The binder covers a largely acidic surface of the DUF3870 domain-containing protein from Synergistales, where loops and neighbouring helices also expose a few hydrophobic side chains. It is a 63-residue minibinder with two helices.

Target sequence: MGENTVFLAAYARLPQDIAAYGLYKSVGVYAEVEVDTGVIIEADVSFYSQVSINMIRAILKGKNIVLDREVILKAFESRYWGGGRKAVITAVKRLFERYDEVMEQLERDPIPDLTDEYRL

Starting binder: FRAAERIIELIGALGEIQRAVDAAKAAGDTEAYKRNLKHYKRLYKRILQRIERFTKFLRENFQ

A model of the two together, with the target as the first chain:
């Protein structure tokens, strides 16, 4: 279905020695997350290497952004040894925080009645 | 019909979150316990809201 998902983005600063490599001063980590459950539907990263992208996606996709935080972080700590490793891990932690922030916002301003979940 | 199926799916997800709450408590992981419990309460509230809206729809569509 996918009708009740949000897009989350979080960023962390790359070390100066890596910034010229990627033409960016920060790395972005992205996720589509099912709002009600916290399941990560899709994930992406602002790197060019398909292998790096595939590794980051493999760690995140299918995990729960609330329930699996330690599992996710340990997976990055053990499996991701590419450039910008610390920045990626920081961005992932910030992605967890972004989900928390979005959920608090939705509690104050509930999802409008125009969502697909109200189609009968 | 499809609204009822979604409610059932979310109740199943609530059970998964409950198990994660229990696991964090058993492990003595206070931070995970509090985080998972908050997640549980949020989903519980949204399930009740969906039930209420579904019930209202049924009432409005019976003559």
């Amino acid at each position: 279905m996918g009708e009740n998902t949000v897009f989350l983005a979080a960023y962390a600063r790359l070390p100066q020695d890596i910034a010229a490599y990627g033409l960016y001063k920060s790395v972005g980590v992205y996720a589509e997350v099912e709002v009600d459950t916290g399941v990560i539907i899709e994930a992406d990263v602002s790197f060019y290497s398909q292998v790096s992208i595939n590794m980051i996606r493999a760690i995140l996709k299918g995990k729960n952004i609330v329930l699996d935080r330690e599992v996710i972080l340990k997976a990055f700590e053990s499996r991701y040894w590419g450039g910008g490793r610390k920045a990626v891990i920081t961005a992932v932690k910030r992605l967890f925080e972004r989900y928390d922030e979005v959920m608090e916002q939705l509690e104050r301003d509930p999802i409008p009645d125009l969502t697909d979940e109200y189609r009968l | 019909f499809r609204a009822a199926e979604r409610i059932i799916e979310l109740i199943g997800a609530l059970g998964e979150i409950q198990r994660a709450v229990d696991a964090a408590k058993a492990a003595g992981d206070t931070e995970a316990y509090k985080r998972n419990l908050k997640h549980y309460k949020r989903l519980y509230k949204r399930i009740l809201q969906r039930i209420e809206r579904f019930t209202k729809f049924l009432r409005e569509n019976f003559q």

All structures and effects on binding here come from a computer model, not from measurement. Mutations always refer to the binder.

Q: What does R6E+L43F, with a mutation in each helix, do to the starting design?

A: It is predicted to be very harmful. Binder R6 forms a salt bridge with target E34, and L43 rests against target D36. Glutamate would plausibly repel E34, but the model cannot place the mutant reliably, and either mutation could be responsible.

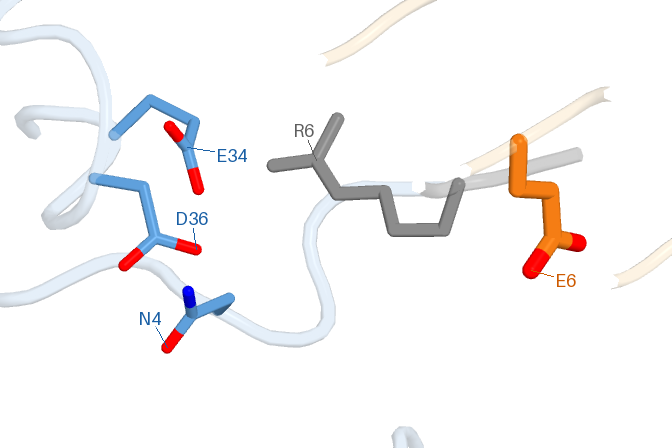
R6E is overlaid on the earlier pose, with the old side chain gray, the new one orange, and target N4, E34 and D36 blue. These views use one predicted model apiece and draw its polar contacts as dashes; the discussion ignores those that don't recur across predictions.

Q: How does R6P+R35Y fare?

A: A much weaker binder is expected, with no dependable pose. Proline removes the bridge to target E34 and may distort helix 1. Tyrosine replaces a helix 2 arginine that hydrogen-bonds to the backbone of target V66.

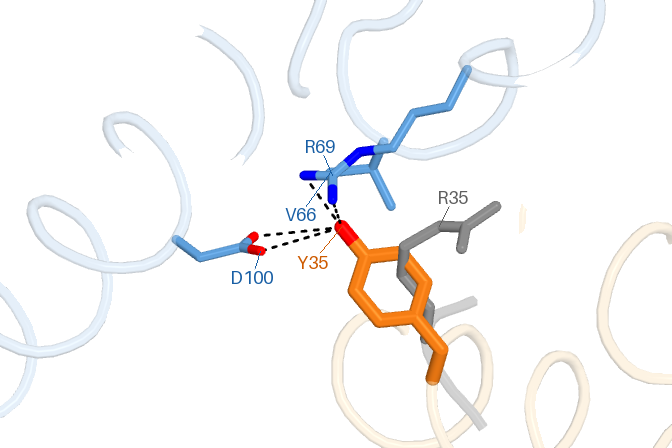
R35Y is shown with target V66, R69 and D100.

Q: What about A20S+R35E?

A: It is predicted to weaken binding. Serine touches target L67, as alanine did. Binder E35 turns a like-charge pairing with target R69 into a salt bridge but gives up the contacts with V66, which may matter more. The starting design stays.

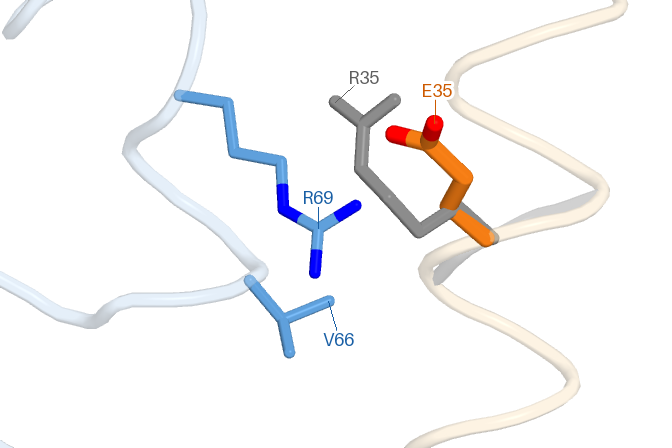
R35E is shown with target V66 and R69.

Q: What is the effect of L10M+H39L?

A: It is predicted to be neutral and is not kept. Either residue at position 10 only grazes the target. In helix 2, L39 keeps histidine's packing against target T37, V66 and L67 without its hydrogen bond to the T37 backbone, suggesting that this bond is dispensable.

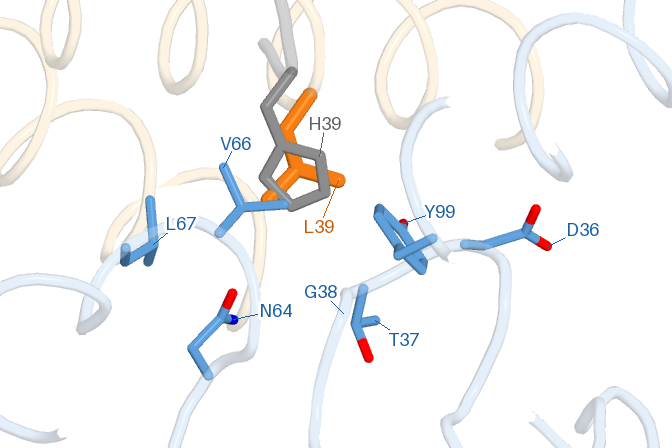
H39L is shown among target T37, V66, L67 and Y99.

Q: How does R6Y+H39I compare with the start?

A: By the model, it is far less likely to bind. The salt bridge to target E34 and histidine's bond to target T37 are no longer possible, and the pose is too uncertain to show what replaces them.

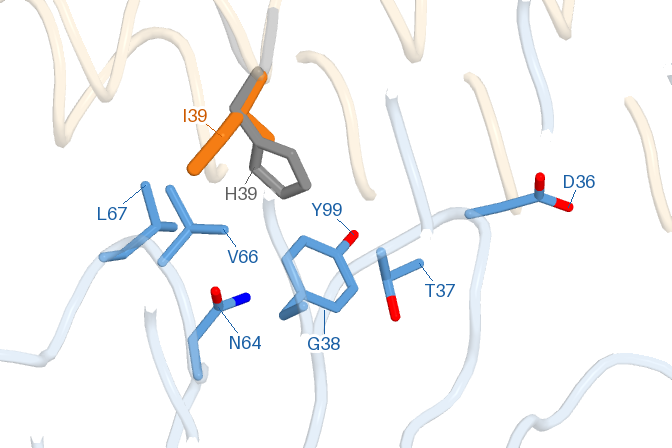
H39I is overlaid on the earlier pose near target T37, V66 and L67.

Q: How does R6Y+H39L compare with the start?

A: It is predicted to be beneficial and becomes the best design so far. Binder Y6 replaces the salt bridge with a hydrogen bond to target E34 and lies against E34 and T115. Binder L39 nestles against target T37, V66 and L67.

Only position 39 differs from the previous mutant, so leucine is strongly preferred to isoleucine here. Isoleucine branches next to the backbone, which may suit this helix or patch poorly.

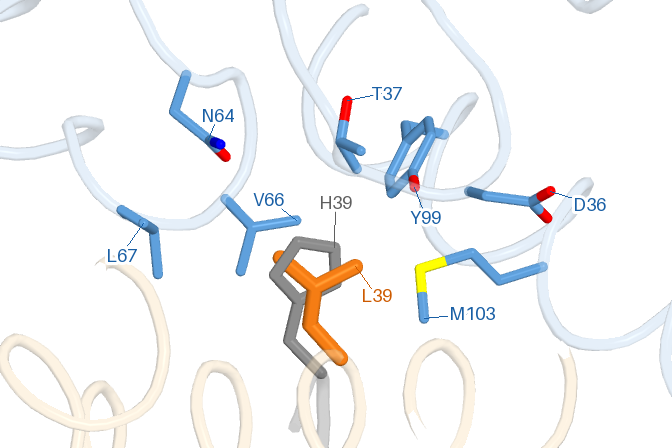
H39L is shown with target T37, V66, L67 and M103.

Q: Building on that design, what does R35E+R50K do in helix 2?

A: The pair is predicted to be deleterious and is dropped. Position 35 leaves target R69 and puts its new negative charge near target D100. Lysine retains arginine's links to target D113 and T115 but loses the bridges to D36 and D116. R35E has now featured in two setbacks, though never alone.

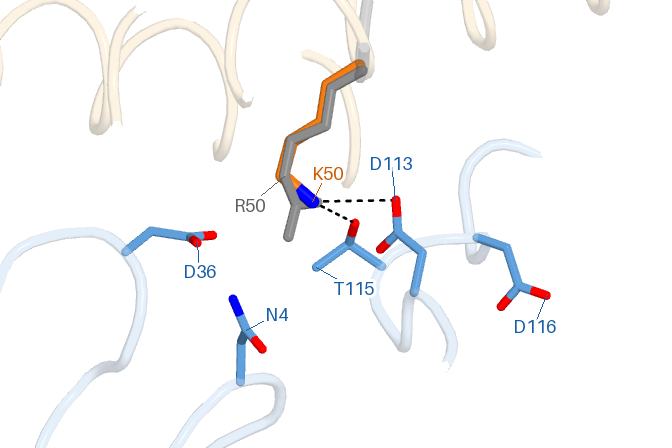
R50K is shown with target D36, D113, T115 and D116.

Q: What follows from R35L+K38Y+L43N+F57W, all in helix 2?

A: Predicted binding falls sharply, and no reliable pose emerges. The original residues meet target R69, E104, D36 and L120, respectively. Losing the salt bridge from binder K38 to E104 is one possible cause among several.

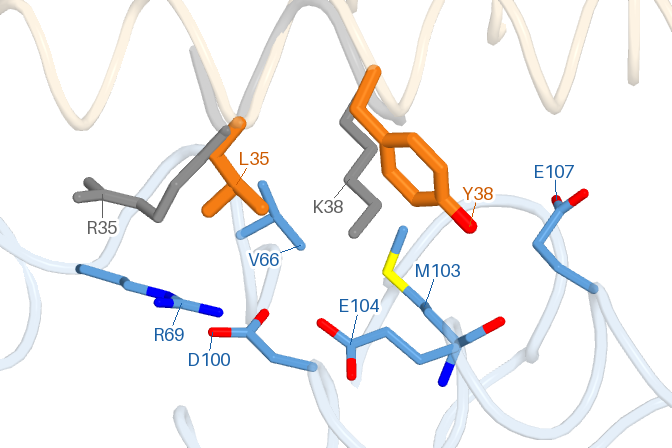
R35L and K38Y are overlaid on the earlier pose near target R69 and E104.

Q: How does F1H+A20R fare?

A: It is expected to be a stronger binder and is carried forward. Alanine 20, in helix 1, simply touches target L67. Arginine keeps that contact, hydrogen-bonds to the L67 backbone and reaches target D68 for a salt bridge. Position 1 has no lasting contact before or after, so R20 is the likelier contributor, though it is not tested alone.

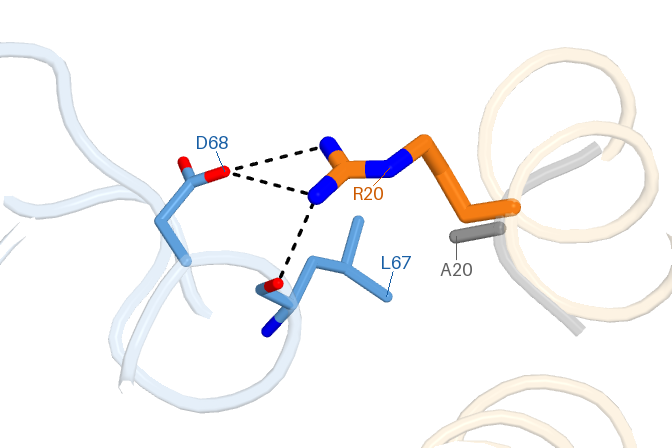
A20R is shown with target L67 and D68.

Q: What does R2F+A3M+D29N+R50L do?

A: It is predicted to strengthen binding, giving a new best design so far. Binder R2 only brushed target E3, whereas F2 lies against target R119. Binder M3 extends alanine's packing on target Y118 to L120 and makes a backbone hydrogen bond with R119.

In the binder's connecting loop, N29 hydrogen-bonds to target E70, where aspartate faced a like charge. Binder L50 gives up salt bridges to target D36 and D113 and scarcely reaches T115. Better packing on the target's tail and relief of repulsion may outweigh that loss, but the contributions cannot be separated.

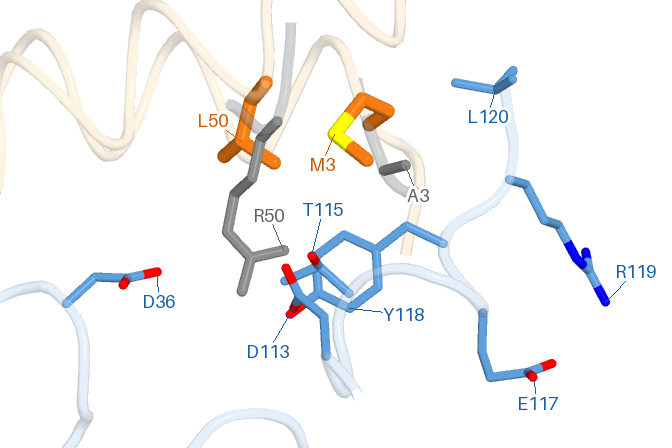
A3M and R50L are shown with target D36, D113, Y118, R119 and L120.

Q: What about A32Q+L43F in helix 2?

A: The model finds binding far less likely and settles on no pose. Binder A32 has no steady partner, while L43 sits against target D36. Both mutants containing L43F fare badly, hinting that the ring is too bulky there.

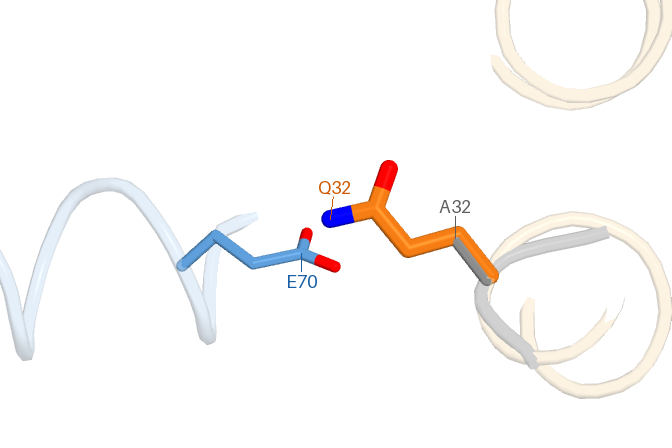
A32Q is overlaid on the earlier pose near target E70.

Q: What is the effect of N29Q+R42G?

A: It is predicted to be highly deleterious, leaving the pose uncertain. Glycine removes binder R42's hydrogen bond to target Y99, packing on M103 and salt bridge with E107, and may loosen helix 2. The longer glutamine could also disturb the bond to target E70.

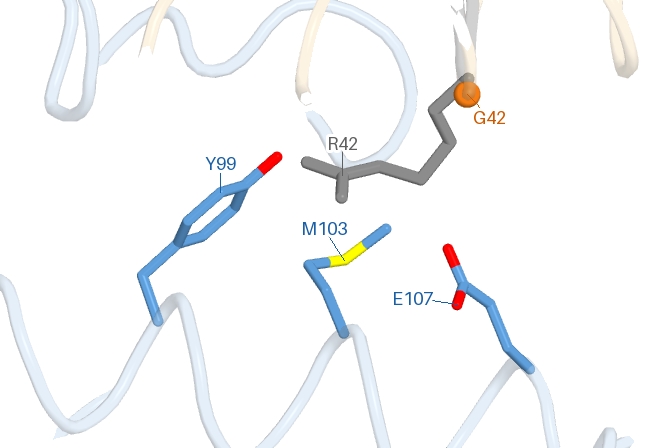
R42G is overlaid on the earlier pose near target Y99, M103 and E107.

Q: What happens with the charge reversals R35D+R42E?

A: Much weaker binding is expected. The arginines that engage the target's V66 backbone and E107 are gone, and binder E42 would probably repel E107, although there is no trustworthy pose to confirm this.

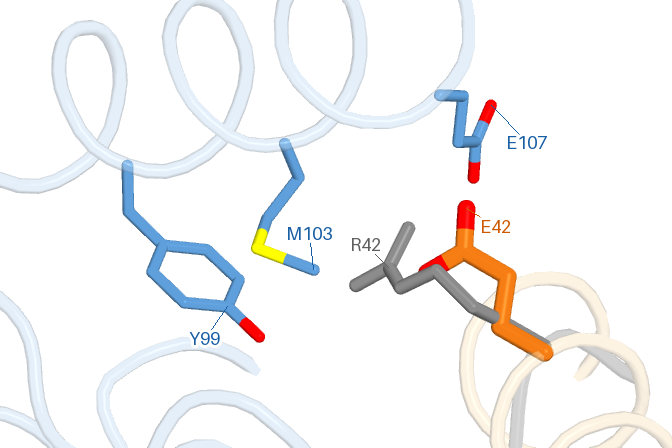
R42E is overlaid on the earlier pose near target Y99, M103 and E107.

Q: How does L10N+R20Y+A32F+F54L fare?

A: The set is predicted to be very harmful, and its placement is unresolved. Tyrosine cannot reproduce binder R20's salt bridge with target D68, and leucine may cover target L120 less well than F54 does. Positions 10 and 32 had little or no contact, so their part is unclear.

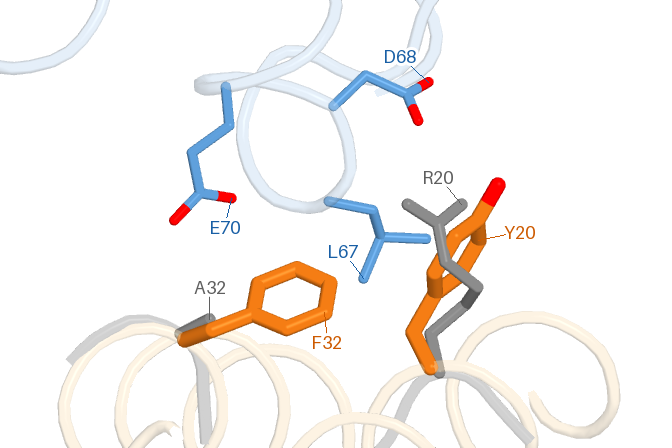
R20Y and A32F are overlaid on the earlier pose near target L67, D68 and E70.

Q: What does F2L+F57H do, near the binder's two ends?

A: It is predicted to be harmless but brings no gain, so it is not kept. Binder L2 still touches target R119, and H57 still touches target L120. Neither contact seems to require phenylalanine.

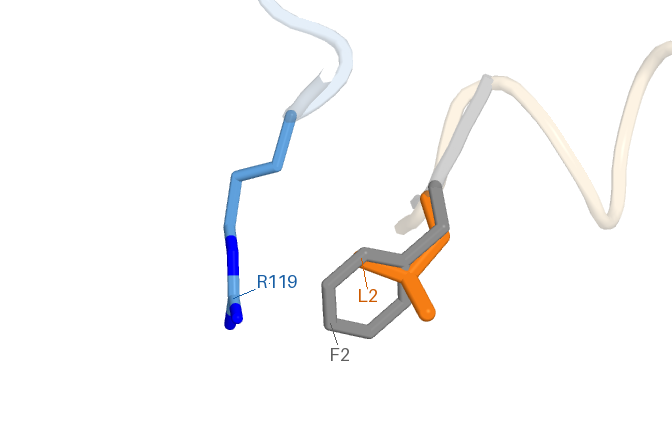
F2L is shown with target R119.

Q: What follows from H1S+A4I+G12E+R20A?

A: A far weaker binder is expected, in a different pose. Position 1 loses its hold on target Y118 and R119, and position 20 moves from target L67 and D68 to Y24 and S46. Positions 4 and 12 make no steady contact in either pose. Losing anchors at both ends of helix 1 may explain the shift.

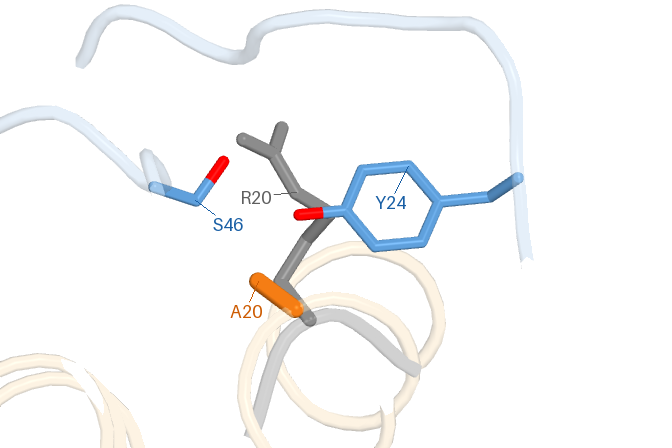
R20A is shown near target Y24 and S46, with the old binder overlaid on the new pose.

Q: What about R20M+R35W?

A: It is predicted to weaken binding greatly, and the binder again relocates. The arginines had hydrogen-bonded to the backbone of target L67 and V66. Now M20 meets target Y24, F47 and Y48, while W35 bonds to the backbone of target V45 and leans on I53 and R57. These contacts apparently cannot replace the original ones.

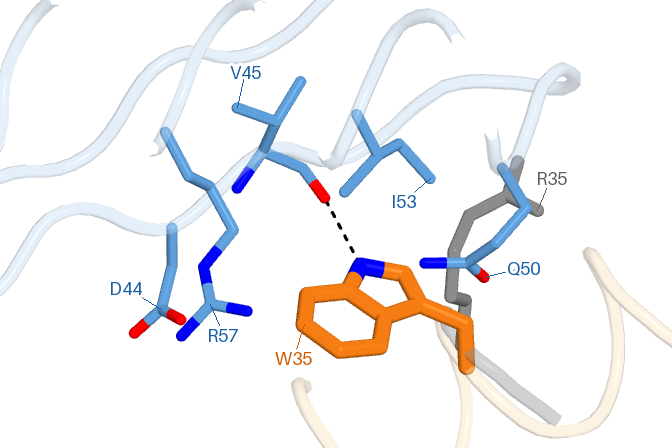
R35W is shown near target V45, I53 and R57, with the old binder overlaid on the new pose.

The best design overall carries F1H+R2F+A3M+R6Y+A20R+D29N+H39L+R50L. By the model, it is far more likely to bind than the start, and its interface is predicted with confidence.

Final binder: HFMAEYIIELIGALGEIQRRVDAAKAAGNTEAYKRNLKLYKRLYKRILQLIERFTKFLRENFQ

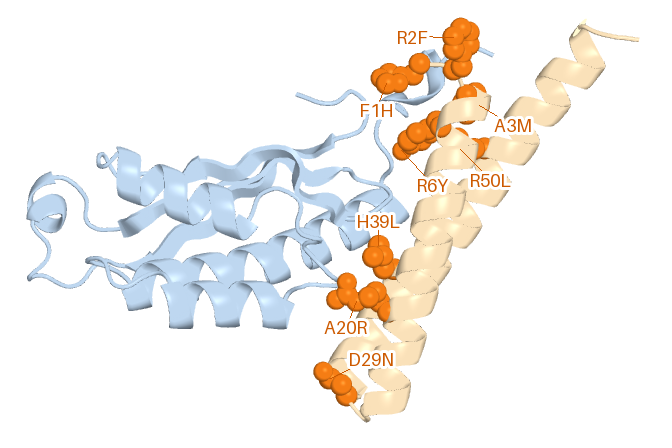
The final complex shows the target in pale blue and the binder in pale orange, with side chains that differ from the start as orange spheres.

The predictions favor a binder that covers target T37, V66 and L67 with leucine at position 39 and surrounds that patch with long, basic side chains. Binder R20 pairs with target D68, K38 with E104, R42 with E107, and R46 and R53 with the acidic group of D36, D113 and D116, while R35 bonds to the V66 backbone. They also favor tyrosine at 6 for packing and hydrogen bonding, and neutral asparagine at 29 beside target E70. Binder positions 1 to 3, 54 and 57 supply aromatic or hydrophobic packing against the target's Y118 to L120 tail, with some latitude at 2 and 57.

The clearest thing to avoid is isoleucine at 39. On the evidence of combined mutations, the predictions also disfavor acidic residues at 6, 35 or 42, proline at 6, phenylalanine at 43, and giving up the arginines at 20, 35 and 42.